# Mutating a minibinder against a streptococcal LytTr protein

The target was the LytTr DNA-binding domain protein from Streptococcus.

Target sequence: MKIYLLEDNPIQMGRLENAIAQELKTFGKNLSCVHSFDKPDQLLSAITSNISDQVFFLDIEIKGEKLKGLDIAKIIRGKNPYATIIFVATHSEYMPLVFDYQVSALDYIDKSLSEIEFRKKITRALAITMKPLGIENDEIFDFQTQHTAIRIPLNQVIYIETSPQKHYVILHGTNNQMTFRANLKDLEKASPSLVSCHRSYLINPYNIIRINKLKREVEMTNGSICPFSRTKAKMLMDTFNRRKLD

Starting binder: MSMSELIRRAGLYEFNPNARRALERVQEAERRGASRDEILHLAFRYGNAIQYVQPEAIKRFQKVFLEFLKQ

This is the structural model for those sequences.
Amino acid sequence: MKIYLLEDNPIQMGRLENAIAQELKTFGKNLSCVHSFDKPDQLLSAITSNISDQVFFLDIEIKGEKLKGLDIAKIIRGKNPYATIIFVATHSEYMPLVFDYQVSALDYIDKSLSEIEFRKKITRALAITMKPLGIENDEIFDFQTQHTAIRIPLNQVIYIETSPQKHYVILHGTNNQMTFRANLKDLEKASPSLVSCHRSYLINPYNIIRINKLKREVEMTNGSICPFSRTKAKMLMDTFNRRKLD
Amino acid sequence: MSMSELIRRAGLYEFNPNARRALERVQEAERRGASRDEILHLAFRYGNAIQYVQPEAIKRFQKVFLEFLKQ
Repeated sequence: MKIYLLEDNPIQMGRLENAIAQELKTFGKNLSCVHSFDKPDQLLSAITSNISDQVFFLDIEIKGEKLKGLDIAKIIRGKNPYATIIFVATHSEYMPLVFDYQVSALDYIDKSLSEIEFRKKITRALAITMKPLGIENDEIFDFQTQHTAIRIPLNQVIYIETSPQKHYVILHGTNNQMTFRANLKDLEKASPSLVSCHRSYLINPYNIIRINKLKREVEMTNGSICPFSRTKAKMLMDTFNRRKLD
Repeated sequence: MSMSELIRRAGLYEFNPNARRALERVQEAERRGASRDEILHLAFRYGNAIQYVQPEAIKRFQKVFLEFLKQ
């Protein structure tokens, strides 16, 4: 795991580094995994394109360029679909613009927060990246086609849903999202551990927190809600109960 | 005007269970008098829940967000 910081203000960088360092100690880690940059080109040169757990804390305005951090996030996402991206900025008006860049950011943290609230948000972001809540196994989700190559630990897959874009799906990972050309039927065949609970949803039963029978909804470890169809209810409950016993 | 009222006026609804839950959290925060920053963060999560629904939905939400910021 590597943590990358992009902030051109030394005071704000120190604040961010201190918050992260304190939280890393609770996980038995130190600042050796933290790489701080005040220039975008230095950050981009330091990024490996391999499949690794990378966490990015990005300011949006860099050296007077108002949306520079969003451009950087788009480049990062293009190189690493598994990256966790968190914005740390002072301009609330930039929050809605994040969606134009489709970078699947985990959060947007306001630099104007009190030290206590700022630290709470950093703590939450790191806890999400370091502790998957599912049952550990070493199974790999491996989906290879002419158009797509995805290979990640199955425990990082929360659920997969159909995209509004025809012939595409959205994979919701522990810390990221990936959109790719597939259909749920082929994915279910490729990964038998995933469960079709709804015509538009394929879930990882090891990442279920609870099932609401009245609403026909499943709460996942990342706080997401997935519907299940009436015809899938018995199968889903049997799968969930079997998992708990084992 | 509250964030949830602006969302409703924009014709943005509960597109999926995640959007419904995110909107409920905005409404709960409004009822207890949460800070403007908390409302904005909960609204950001609503944007995440709808960003893949359709392009017009997220564009309307961006306008709602900016309108709220001007108040």

All structures and binding effects here were predicted rather than measured, so experiments might disagree.

## 1. Phe65→Leu

Phe65, in the binder's fourth helix, rested against target Met95 and Pro96. Phe65→Leu was expected to raise affinity, and this mutant became the current lead. Leucine kept the Pro96 contact, while binder Leu40 picked up Met95, Gln62 reached target Phe99, and Asn48 hydrogen-bonded to the target's Ala105 backbone. The smaller side chain may have let its neighbours settle closer.

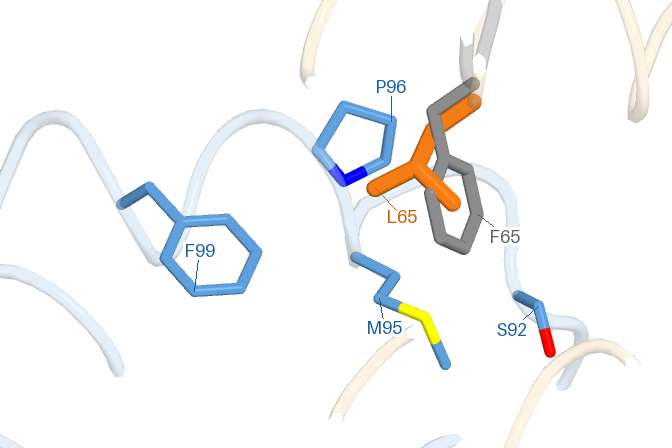
Phe65→Leu, with the old side chain gray, the new one orange, and target Ser92, Met95, Pro96 and Phe99 blue. Throughout, dashed lines are the polar contacts of just the one model drawn; the text follows the consensus of the predictions, so the two can differ.

## 2. Phe61→Tyr

Binder Phe61, a turn earlier, packed against target Phe99. Against the current lead, predicted binding was equivalent, and the mutation was not kept. Tyrosine only grazed Phe99, and its hydroxyl apparently found nothing useful to do at this nonpolar contact.

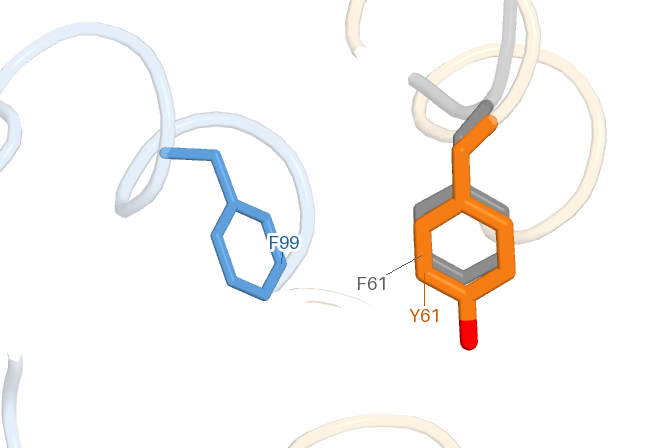
Phe61→Tyr beside target Phe99.

## 3. Asp37→Ile, Phe44→Trp, Gln51→Asn and Tyr52→Gln

Along the binder's third helix, Asp37 lay by target Asp110 and Leu113, Phe44 covered a patch including Met95, Val98, Phe99 and Tyr108, Gln51 brushed Phe99 and Gln177, and Tyr52 touched Ile170. The modelled complex was likely looser than with the current lead, which stayed. Tryptophan retained most of the patch, but the other three residues made no steady target contact. Those losses might explain the result, though no mutation could be blamed individually.

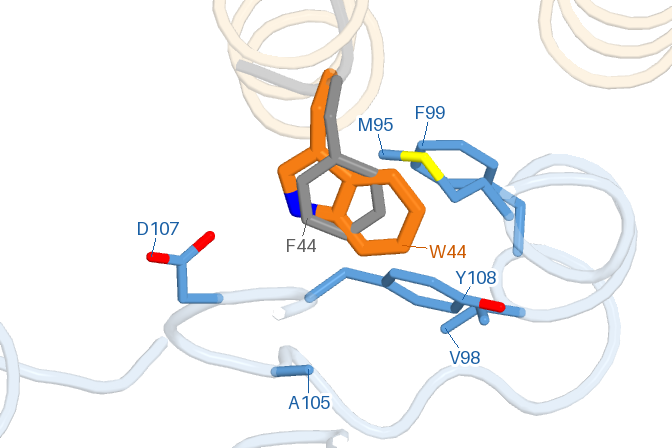
Phe44→Trp among target Met95, Val98, Phe99, Ala105, Asp107 and Tyr108.

## 4. Gln62→Ile

Gln62, in the binder's fourth helix, touched target Phe99 and hydrogen-bonded to Asp100 and the Pro96 backbone. Gln62→Ile was expected to leave affinity about intact and was not adopted. Isoleucine lay against Phe99 and Asp100, while binder Asn48 gained a bond to the target's Leu106 backbone. These contacts perhaps offset the lost hydrogen bonds.

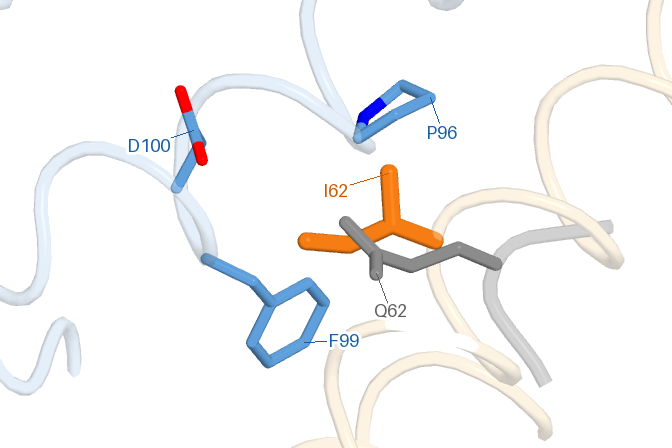
Gln62→Ile with target Pro96, Phe99 and Asp100.

## 5. Gly47→Val

Gly47, in the binder's third helix, just skimmed target Phe99. Compared with the current lead, predicted binding was weaker, so glycine stayed. The mutant could not be placed reliably on the target, leaving no contacts to interpret. A branched side chain may have crowded Phe99.

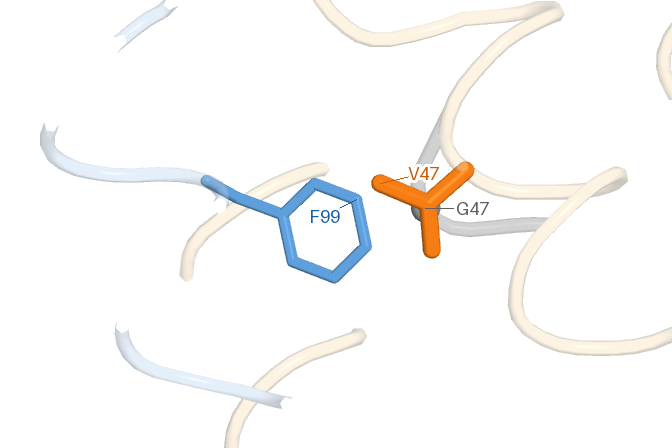
Gly47→Val near target Phe99.

## 6. Pro17→Lys, Leu40→Phe, Tyr52→Arg and Gln62→Tyr

Binder Pro17 touched target Ile225 and Pro227, Leu40 met Met95, Tyr52 met Ile170, and Gln62 engaged Pro96, Phe99 and Asp100. The complex was predicted to be far looser than with the current lead, and the set was dropped. No trustworthy binding arrangement emerged. Charges at nonpolar contacts and bulky new rings were both plausible causes, but could not be separated.

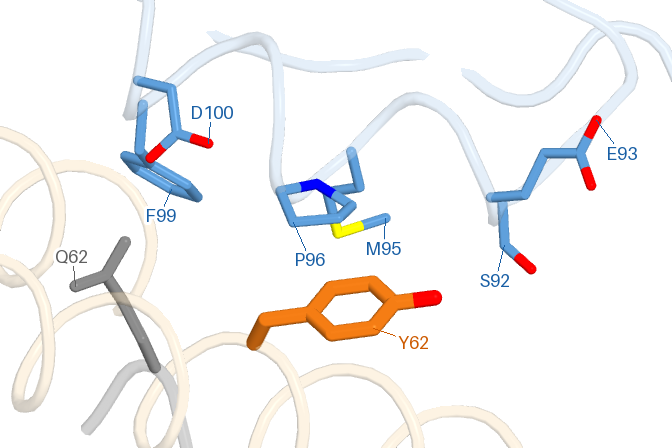
Gln62→Tyr with target residues including Met95, Pro96, Phe99 and Asp100.

## 7. Asn18→Gln

Asn18, in the binder's second helix, touched target Ser224 and hydrogen-bonded to Tyr159 and the Ile225 backbone. Asn18→Gln was expected to leave affinity essentially unchanged, so the current lead stood. Glutamine preserved those contacts and added packing against Tyr159, suggesting that the longer amide could do the same job in this background.

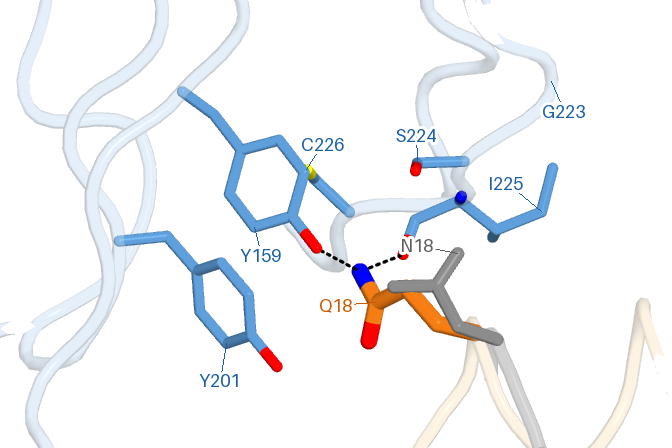
Asn18→Gln with target residues including Tyr159, Ser224 and Ile225.

## 8. Asp37→Ser

Binder Asp37 leaned on target Leu113, close to the similarly charged Asp110. Predicted binding matched the current lead's, and aspartate stayed. Serine scarcely reached either residue, so relief from repulsion may have been cancelled by lost packing.

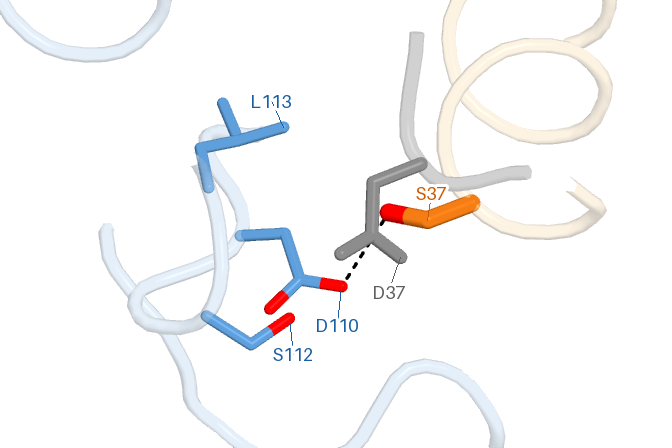
Asp37→Ser near target Asp110, Ser112 and Leu113.

## 9. Arg45→Lys

Arg45, in the binder's third helix, sat near another positive charge, target Arg124. The modelled complex bearing Arg45→Lys was likely tighter, making this mutant the current lead. Lysine hydrogen-bonded to the target's Leu106 backbone, and the close approach to Arg124 disappeared. Since the charge was conserved, the benefit probably came from placing it better.

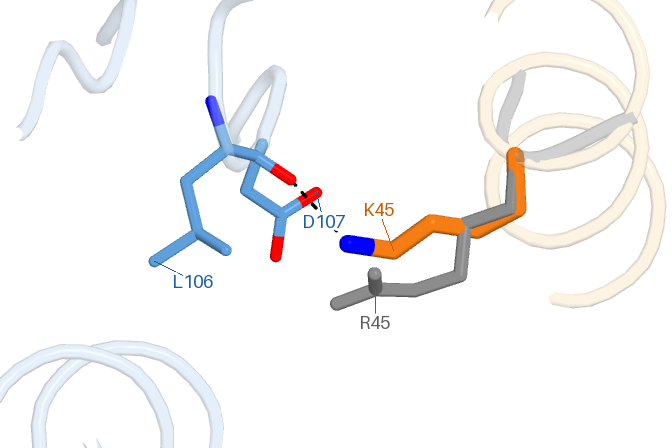
Arg45→Lys beside target Leu106 and Asp107.

## 10. Asn18→Gln with Lys45 present

Binder Asn18 still engaged target Tyr159, Ser224 and Ile225. This time Asn18→Gln was expected to lower affinity, and it was discarded. Both hydrogen bonds survived, but packing moved from Ser224 to Tyr159, whereas mutant 7 had both. That small difference was only a tentative explanation, yet it showed that a neutral result need not transfer between backgrounds.

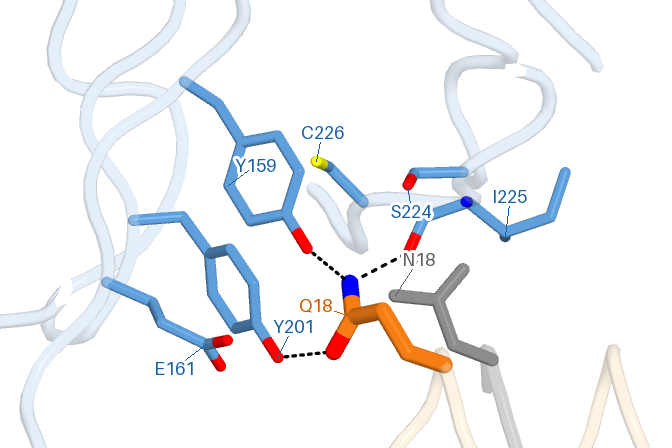
Asn18→Gln with target residues including Tyr159, Glu161, Ser224 and Ile225.

## 11. Ala49→Phe

Ala49, in the binder's third helix, had no persistent target contact. Against the current lead, predicted binding was stronger, and Ala49→Phe was carried forward. The ring reached target His172, plausibly filling unused space. Binder Asn16 also gained a hydrogen bond to target Glu161, and Asp37 a salt bridge to target Lys121. Meanwhile, binder Lys45 lost its backbone bond and Arg20 its salt bridge to target Glu217, so the gain probably reflected a wider rearrangement too.

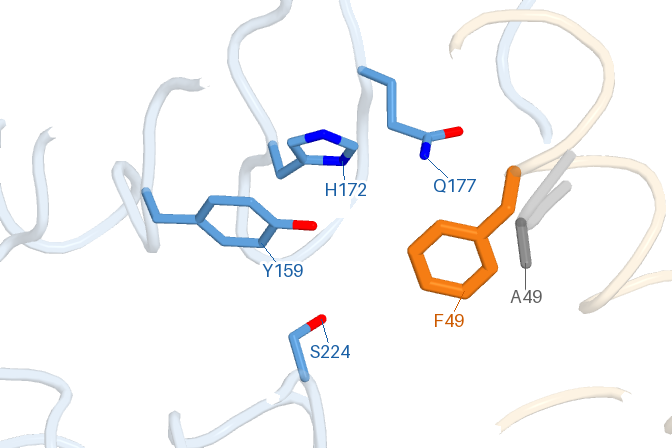
Ala49→Phe among target Tyr159, His172, Gln177 and Ser224.

## 12. Gly47→Phe, Ile58→Asp, Gln62→Met and Leu65→Phe

Binder Gly47 grazed target Phe99, Ile58 and Leu65 packed against that ring, and Gln62 bonded to target Pro96 and Asp100. The modelled complex was likely much looser than with the current lead, so none was kept. Without a dependable pose, the cause remained uncertain. Added bulk and a carboxylate around Phe99 could each have hurt.

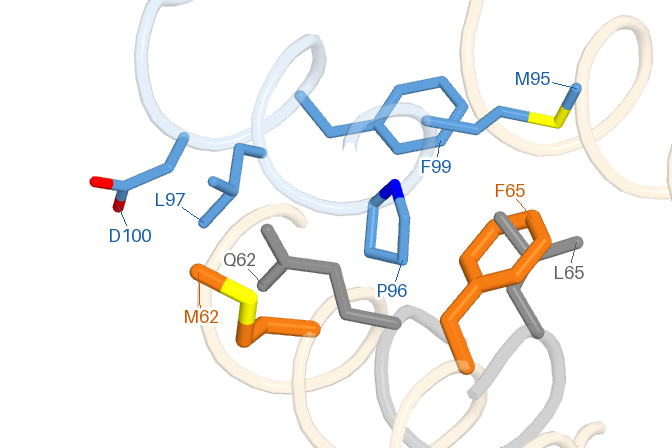
Gln62→Met and Leu65→Phe with target Met95, Pro96, Leu97, Phe99 and Asp100.

## 13. Tyr13→Thr, Phe15→Leu, Tyr52→Gln and Leu69→Ile

Binder loop residues Tyr13 and Phe15 had no stable target contacts. Tyr52 touched target Ser104, Ile170 and Gln177, and Leu69, in the fourth helix, touched target Ser92 and Pro96. Together the mutations were expected to raise affinity, and all four entered the current lead.

Gln52 kept the Ile170 and Gln177 contacts and hydrogen-bonded to target Thr179, while binder Val53 also reached Ile170. Ile69 kept leucine's partners, and the loop pair stayed unengaged. Glutamine's amide seemed suited to this partly polar strand surface, but it was never tested alone and also appeared in mutant 3, which fared worse.

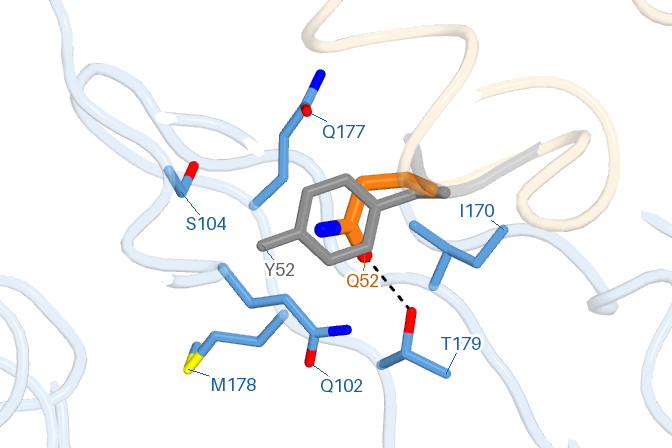
Tyr52→Gln with target residues including Ser104, Ile170, Gln177 and Thr179.

## 14. Val53→Arg

Val53, in the binder's third helix, rested on target Ile170. Predicted binding was weaker than the current lead's, so valine remained. Arginine left Ile170, touched target Pro164 and formed a salt bridge with Glu161. The ion pair probably failed to repay the lost hydrophobic contact and the cost of shedding water.

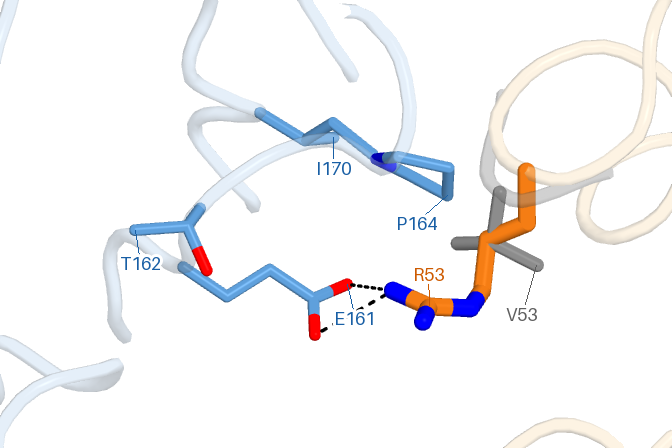
Val53→Arg near target Glu161, Thr162, Pro164 and Ile170.

## 15. Asn18→Lys

Binder Asn18 lay against target Ser224, bonded to Tyr159 and the Ile225 backbone. The complex bearing Asn18→Lys was predicted to be far looser than with the current lead, and the mutation was rejected. Lysine abandoned those partners for a salt bridge with target Glu161 and packing against Tyr201. Binder Asn16 lost its bond to Glu161, and Asp37 its salt bridge. Lysine cannot both donate and accept hydrogen bonds as an amide does, which may have unseated the binder.

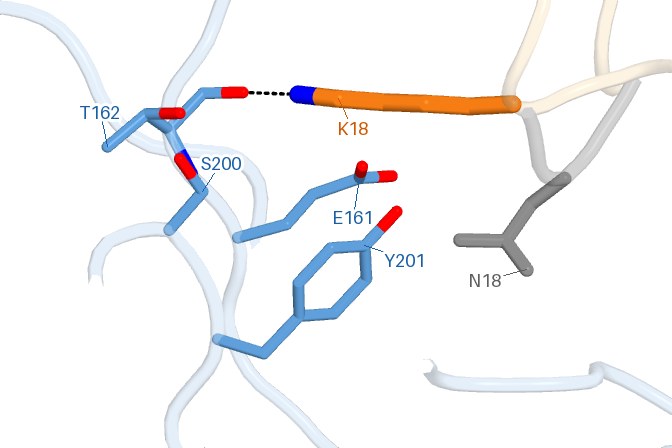
Asn18→Lys, with the old binder overlaid on the new pose, near target Glu161, Thr162, Ser200 and Tyr201.

## The overall best and what the predictions favored

Mutant 13 was the best design, with far better predicted binding than the start. It carried Tyr13→Thr, Phe15→Leu, Arg45→Lys, Ala49→Phe, Tyr52→Gln, Phe65→Leu and Leu69→Ile.

Final binder: MSMSELIRRAGLTELNPNARRALERVQEAERRGASRDEILHLAFKYGNFIQQVQPEAIKRFQKVLLEFIKQ

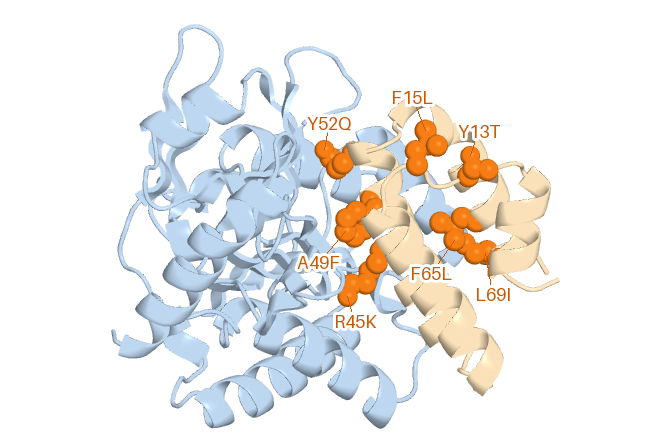
The final complex, with the target pale blue, the binder pale orange, and side chains that differ from the start as orange spheres.

The predictions favored hydrophobic coverage of target Met95, Pro96 and Phe99 by binder Leu40, Phe44, Ile58, Phe61 and Leu65, with leucine preferred to phenylalanine at 65. Binder position 62 accepted glutamine or isoleucine, while 45 did better with lysine than arginine. Against the target's strands, they favored an aromatic ring at 49 for His172, a small hydrophobe at 53 for Ile170, and a short amide at 18 for Tyr159 and Ile225. Support for binder Gln52 came only as part of a group.

They disfavored replacing the binder's Gly47 with anything bulky beside target Phe99, and trading the established contacts at binder positions 18 and 53 for long, positive side chains, even when those formed a salt bridge.